The target was phosphoribosyl-AMP cyclohydrolase.

Target sequence: MEVLFKPTKASEVPIRHDYDQAVSYFVGAAAAGDDIGIKEDKGFAINPWTAVRFENSKTILNADSATAMGEYYFTTLEGTVAKVEYTFQYKRGADGNLKIVVHHSSLPYSP

Starting minibinder: GENFFEELERQYRRELREAKEEIRKKKKKGGSSKSVIVEVYKKFAKQFGIILAFIILIVLLYLLQ

Here is the predicted structure of the unmutated complex.
Amino acid sequence: MEVLFKPTKASEVPIRHDYDQAVSYFVGAAAAGDDIGIKEDKGFAINPWTAVRFENSKTILNADSATAMGEYYFTTLEGTVAKVEYTFQYKRGADGNLKIVVHHSSLPYSP
Amino acid sequence: GENFFEELERQYRRELREAKEEIRKKKKKGGSSKSVIVEVYKKFAKQFGIILAFIILIVLLYLLQ
């Protein structure tokens, strides 16, 4: 399945086009495997986060898609909170379930 | 029927329940926490979409501590 995925912690392949490339980002290159792992990926989802909280700003509904923008907050083991901005687009997949087709994360502006 | 937000929430709850159960099964069979979580994430990311699987994974890492 295709996706447009732009995470915050990828510089060599900053835009990913399928679930395999996204899996590599979240589980890390080694866990993703030799045929799909991207070397720079350290596994965002396997960092020891203790919490995630969503603060959705707005969702725009269309006939067969939805686009949401907001912020999510990741809490580290040390209690530090990382604020990240998101844009998601959802579409209904062939199996009837909602699927993410766009996932863009950015850090708040820092001059 | 139900509106988009109700459907997304229902889908999220179903996916979370299924992922929790899969993790419990694999840990009962002796898998390490990290390896079990990676296997479950790979399985459900393809099936349910990347962000819902990611949120589920973080919640389960918290619960496994």
């Amino acid at each position: 399945m295709e996706v447009l995925f732009k995470p915050t912690k990828a510089s060599e392949v900053p835009i990913r086009h399928d679930y395999d490339q996204a899996v590599s980002y979240f589980v890390g290159a080694a866990a993703a495997g030799d045929d799909i792992g991207i070397k720079e990926d350290k596994g965002f989802a396997i960092n020891p986060w203790t919490a995630v909280r969503f603060e959705n700003s707005k969702t725009i509904l269309n006939a067969d898609s939805a686009t949401a923008m907001g912020e999510y907050y990741f809490t580290t083991l040390e209690g530090t909170v990382a604020k990240v901005e998101y844009t998601f687009q959802y579409k209904r997949g062939a199996d009837g379930n909602l699927k993410i087709v766009v996932h863009h994360s950015s850090l708040p502006y820092s001059p | 029927g139900e509106n988009f937000f109700e459907e997304l929430e229902r889908q999220y709850r179903r996916e979370l329940r299924e992922a929790k159960e899969e993790i419990r099964k694999k840990k009962k069979k002796g898998g390490s926490s990290k390896s079990v979580i990676v296997e479950v994430y790979k399985k459900f990311a393809k099936q349910f979409g990347i962000i819902l699987a990611f949120i589920i994974l973080i919640v389960l890492l918290y619960l496994l501590q």

Every structure and outcome here is a computed prediction, with no laboratory measurement behind it.

Round 1 made the binder swaps F4I and E7L, and predicted binding stayed about the same. Ile4 gave up the phenylalanine's contacts with target Leu61, Ala66 and Tyr90 for Asp64 and Ser65. Leu7 lost the salt bridge to target Arg92. Both still touched target Leu98, perhaps cushioning the losses. The starting design remained the parent, the running best that only an improvement would replace.

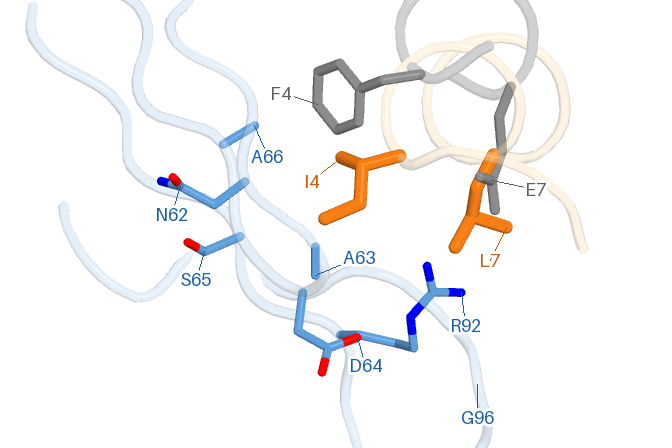
F4I and E7L near target Asp64, Ser65 and Arg92, with old side chains gray, new ones orange and target residues blue. Only one of the repeated predictions is pictured each time, with dashes for its possible hydrogen bonds; some don't hold up in repeat predictions, and the text doesn't count them.

Round 2 combined E7L, K42L and L61I, leaving the modelled interaction essentially unchanged. The leucines lost the salt bridge to target Arg92 and a hydrogen bond to the backbone of target Ala31. Ile61 reached target Ala51 and Val52, which may have compensated.

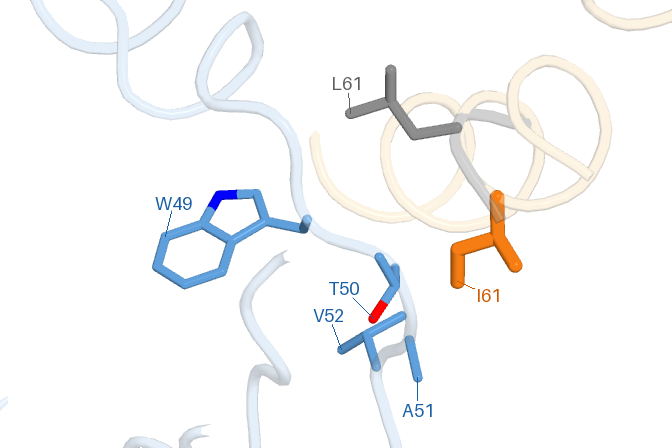
L61I beside target Ala51 and Val52, with the old binder overlaid on the new pose.

In round 3, Q47N and F48K were expected neither to help nor to hurt. Position 47 lost its backbone hydrogen bond to target Lys99, which position 48 only grazed before and after. That bond appeared dispensable.

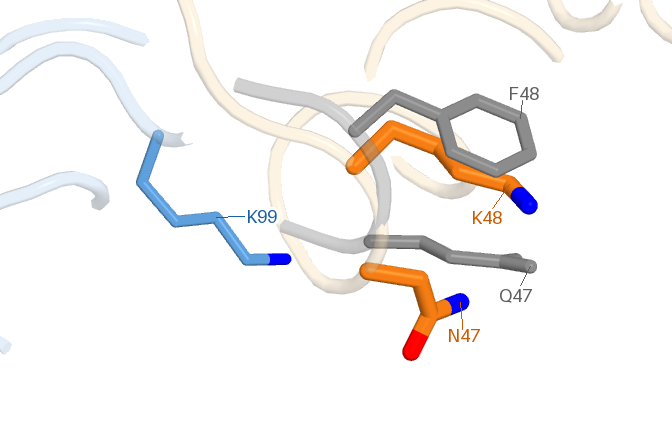
Q47N and F48K near target Lys99.

Round 4 tried I51F and L52I, with little effect on predicted stability. Ile51 had rested against target Ile100 and Leu52 had brushed it, while neither replacement held a lasting contact. The original packing probably contributed little.

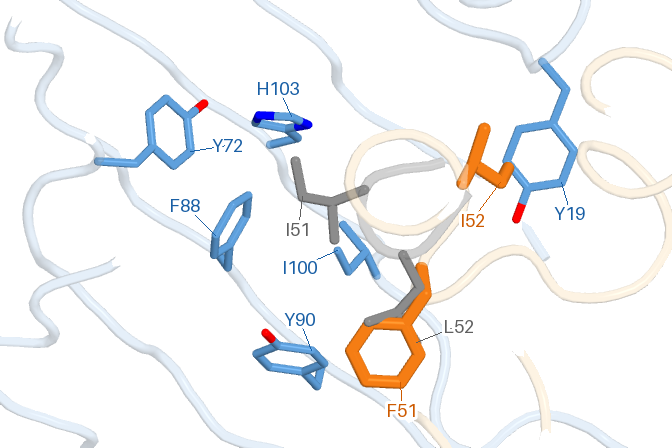
I51F and L52I near target Phe88, Ile100 and His103.

E7Q and I55L followed in round 5, and the modelled interaction held level. Gln7 replaced the salt bridge with hydrogen bonds to target Arg92 and the Gly96 backbone, as a neutral amide can. Leu55 gained packing against target Val52 and Phe54, without evident net benefit.

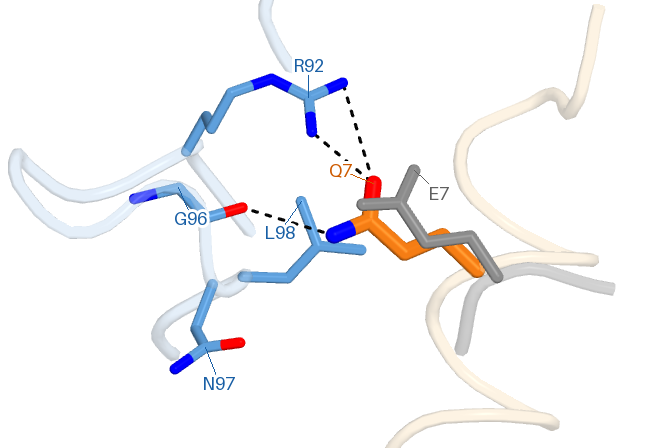
E7Q among target Arg92, Gly96 and Leu98.

Round 6 paired F4M with Y62R, which was predicted to destabilize the complex. Phe4 had nestled among target Leu61, Ala66, Tyr90 and Leu98, whereas Tyr62 had no regular partner. Losing the Phe4 ring was a plausible cause, but the variant could not be placed reliably, so its contacts offered no explanation.

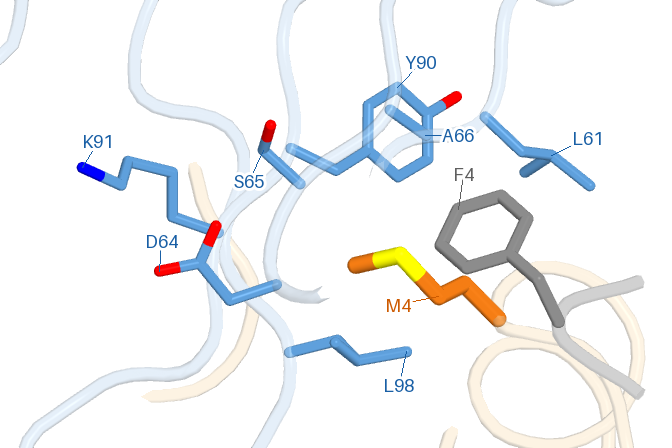
F4M near target Leu61, Ala66, Tyr90 and Leu98.

With Y62K and Q65N in round 7, the modelled interaction got stronger. Unlike the tyrosine, the long, flexible Lys62 lay against target Thr50 and hydrogen-bonded to its backbone. Position 65 stayed disengaged, making Lys62 the likelier contributor, though packing also changed elsewhere. Both swaps entered the parent.

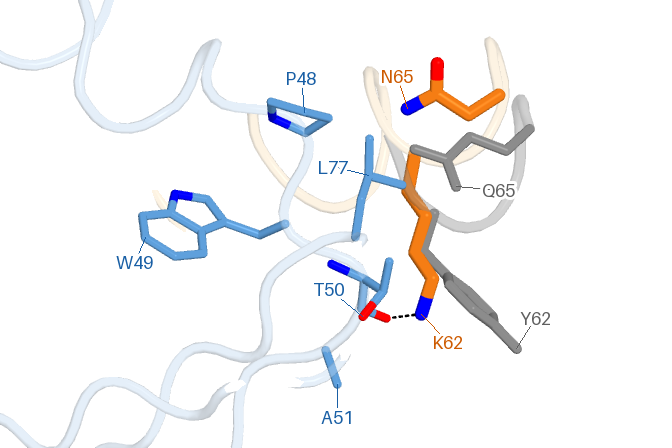
Y62K and Q65N near target Trp49 and Thr50.

Round 8 put I50P, I51H and I58M into the third helix, and was predicted to stabilize the complex greatly. Pro50 kept target Tyr19 and Ala22 but released Phe26. His51 exchanged target Phe54, Phe88 and Tyr90 for Val3, Phe5 and His103, keeping Ile100 and hydrogen-bonding to His103. Met58, whose pliable side chain suits aromatic surfaces, kept target Val52 and traded Ala45 and Trp49 for Phe54 and Phe74. The whole binder shifted, and no swap could be credited alone. All three were carried forward.

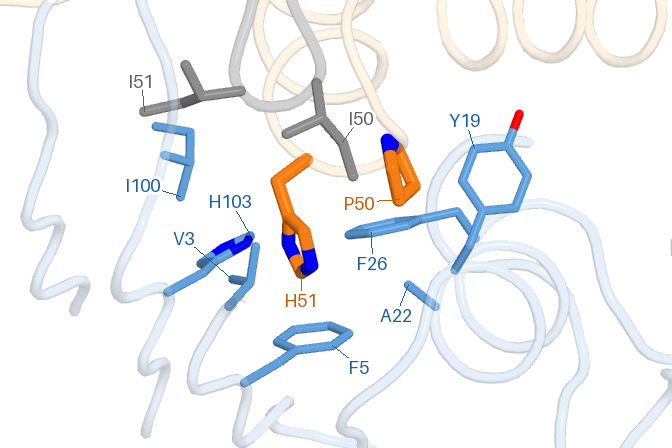
I50P and I51H near target Phe5, Tyr19 and His103, with the old binder overlaid on the new pose.

The round 9 swaps, N3I, E7R and V59A, were expected to hurt. Arg7 put a positive charge beside target Arg92, where glutamate had formed a salt bridge, suggesting repulsion. Ile3 and Ala59 also lost their respective contacts with target Asn56 and Phe54, so the cause may have been shared.

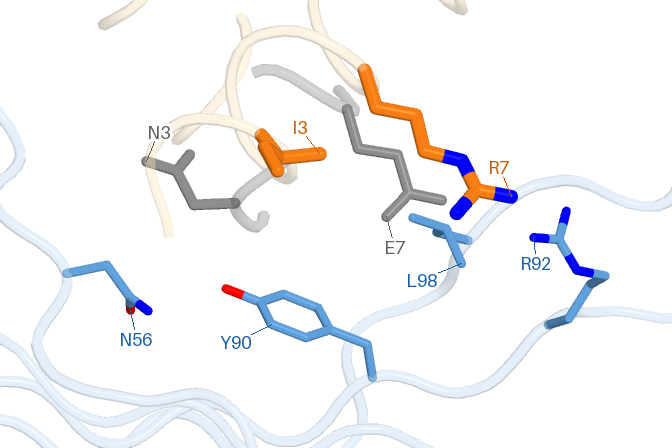
E7R and N3I near target Arg92 and Asn56.

Round 10 introduced K34L and H51M, and the modelled interaction weakened. Leu34 packed more fully against target Ile46 than lysine had. Met51 kept the histidine's neighbours but lost the hydrogen bond to target His103, which binder Phe54 also stopped touching. Either loss might have mattered.

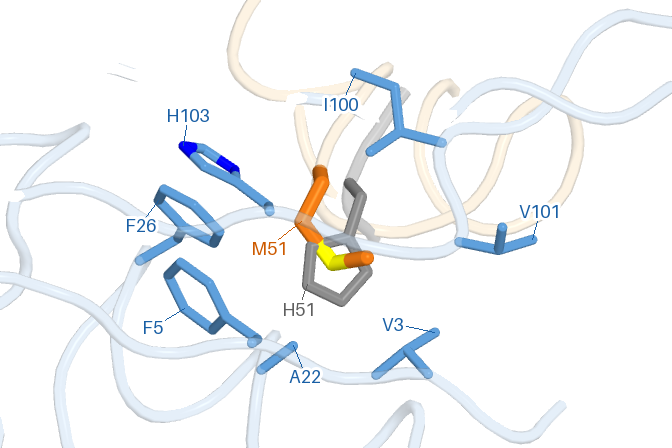
H51M among target Val3, Phe5, Ile100 and His103.

I37V and V38A, in round 11, made no appreciable difference to predicted binding. Val37 still reached target Ile46, while Ala38 traded target Ala31 and Ile46 for Val27. This stretch of the second helix seemed to tolerate smaller side chains.

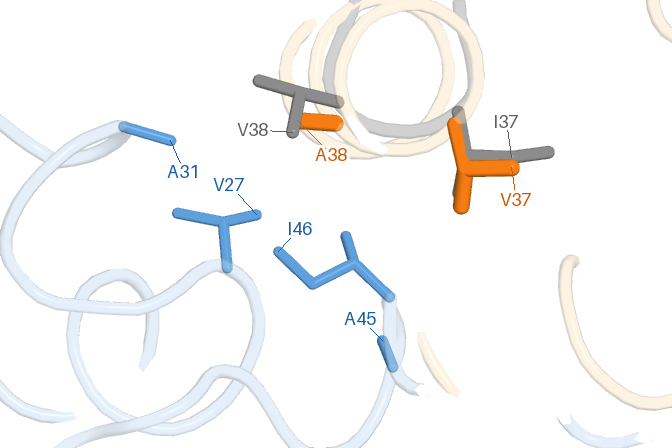
I37V and V38A near target Val27, Ala31 and Ile46.

Round 12 brought L8F, Y41L and A45L, and was predicted to destabilize the complex severely. No dependable binding arrangement emerged. In the parent, Tyr41 had covered target Val23, Phe26 and Val27, and the Ala45 backbone had hydrogen-bonded to target Tyr19. Removing the broad ring, or adding bulk at binder position 8 or 45, could have spoiled the fit.

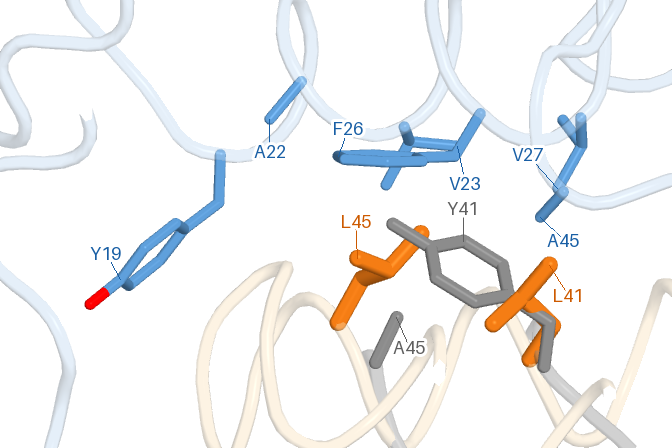
Y41L and A45L near target Tyr19, Val23, Phe26 and Val27.

After K42R, H51V and L57S in round 13, the modelled interaction was about as strong as the parent's. Arg42 preserved the bond to the target's Ala31 backbone, and Ser57 gave up only a glancing contact. Val51 packed against target Val3, Phe5 and His103 without a hydrogen bond, so losing that bond was probably not the whole story in round 10.

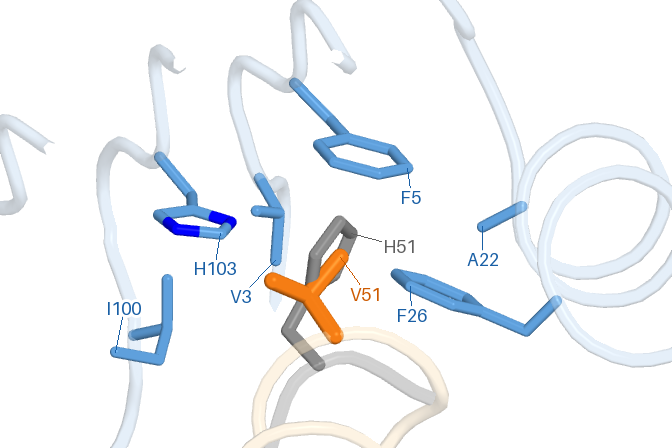
H51V among target Val3, Phe5 and His103.

Round 14 made F4Y and F5M, a pair expected to hurt. Tyr4 kept target Tyr90 and Leu98 but moved from Phe88 and Ile100 to Thr59 and Ala66. Met5 lost target Tyr86, and binder Gln11 lost hydrogen bonds to target Arg92 and Gly96. The added hydroxyl may have suited this largely nonpolar patch poorly.

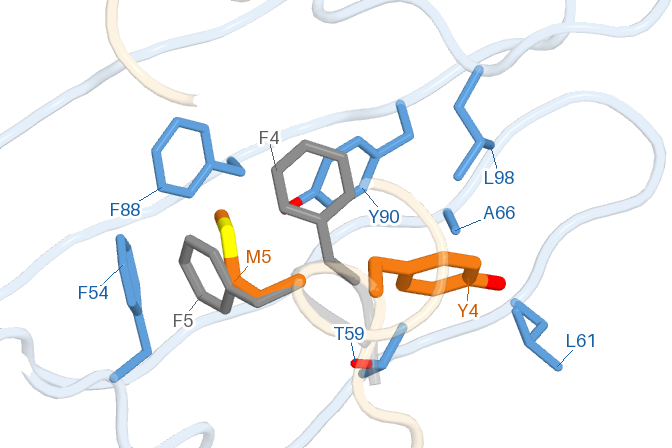
F4Y and F5M near target Phe54, Phe88, Tyr90 and Leu98.

In round 15, E7D, P50R and F54Y made the modelled interaction far weaker. The binder's placement was too uncertain to show why. Its Phe54 had sat among target Phe26, Phe44, Ala45, Tyr72, Phe74 and His103, where burying a hydroxyl could be costly. A bulky, charged Arg50 or the shorter reach of Asp7 could also have contributed.

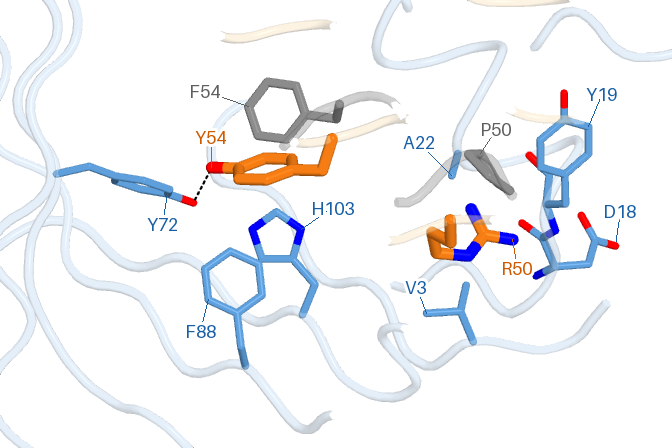
F54Y and P50R near target Tyr19, Ala22, Tyr72 and His103.

Round 16 joined F5M with L61I and was predicted to stabilize the complex. Met5 left target Phe54, Tyr86 and Phe88 for Thr59 and Leu61, while binder Phe4 moved onto target Leu61, Asp64 and Ser65. The branched Ile61 added target Trp49 and Ala51 to the leucine's contact with Val52. Each swap had appeared earlier without a gain, so their value probably depended on the accompanying residues. Both were kept.

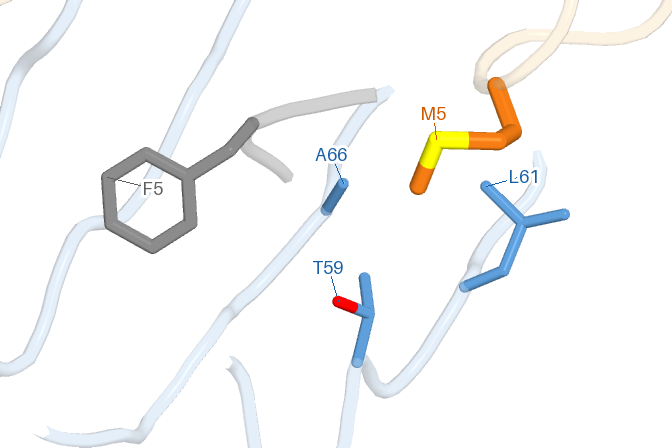
F5M beside target Thr59 and Leu61, with the old binder overlaid on the new pose.

That design was the best overall, with far stronger predicted binding than the start. It carried F5M, I50P, I51H, I58M, L61I, Y62K and Q65N.

Final minibinder: GENFMEELERQYRRELREAKEEIRKKKKKGGSSKSVIVEVYKKFAKQFGPHLAFIILMVLIKLLN

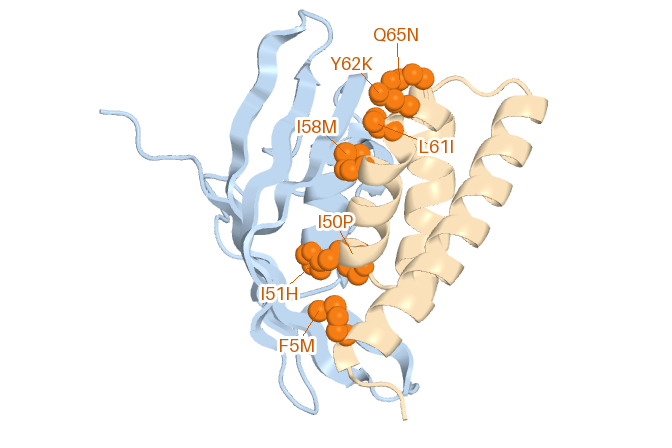
The final complex, with the target pale blue, the binder pale orange and side chains that differ from the start as orange spheres.

Against this target, the predictions favored nonpolar packing from all three binder helices. On the first, that meant Phe4 against target Tyr90 and Leu98, with Met5 and Leu8 alongside. Glu7 paired with target Arg92, though neutral replacements were tolerated. On the second, it meant aromatic Tyr41 across target Val23, Phe26 and Val27, and a small Ala45 beside target Tyr19.

On the third helix, the largest predicted gain came from Pro50, His51 and Met58 together: a compact residue by target Tyr19, a ring able to pack and hydrogen-bond at target His103, and a flexible hydrophobe by target Phe74. Binder Phe54 occupied an aromatic patch, and Ile61 covered target Trp49, Ala51 and Val52. Polar residues near the binder's end could reach the target backbone, as Lys62 did when introduced and Asn65 did in the final complex.

The predictions argued against positive charge at binder position 7, bulk at 45, arginine at 50, methionine at 4 or 51, tyrosine at 4 or 54, and loss of the ring at 41. Each caution came from swaps made in combination, so none was established on its own.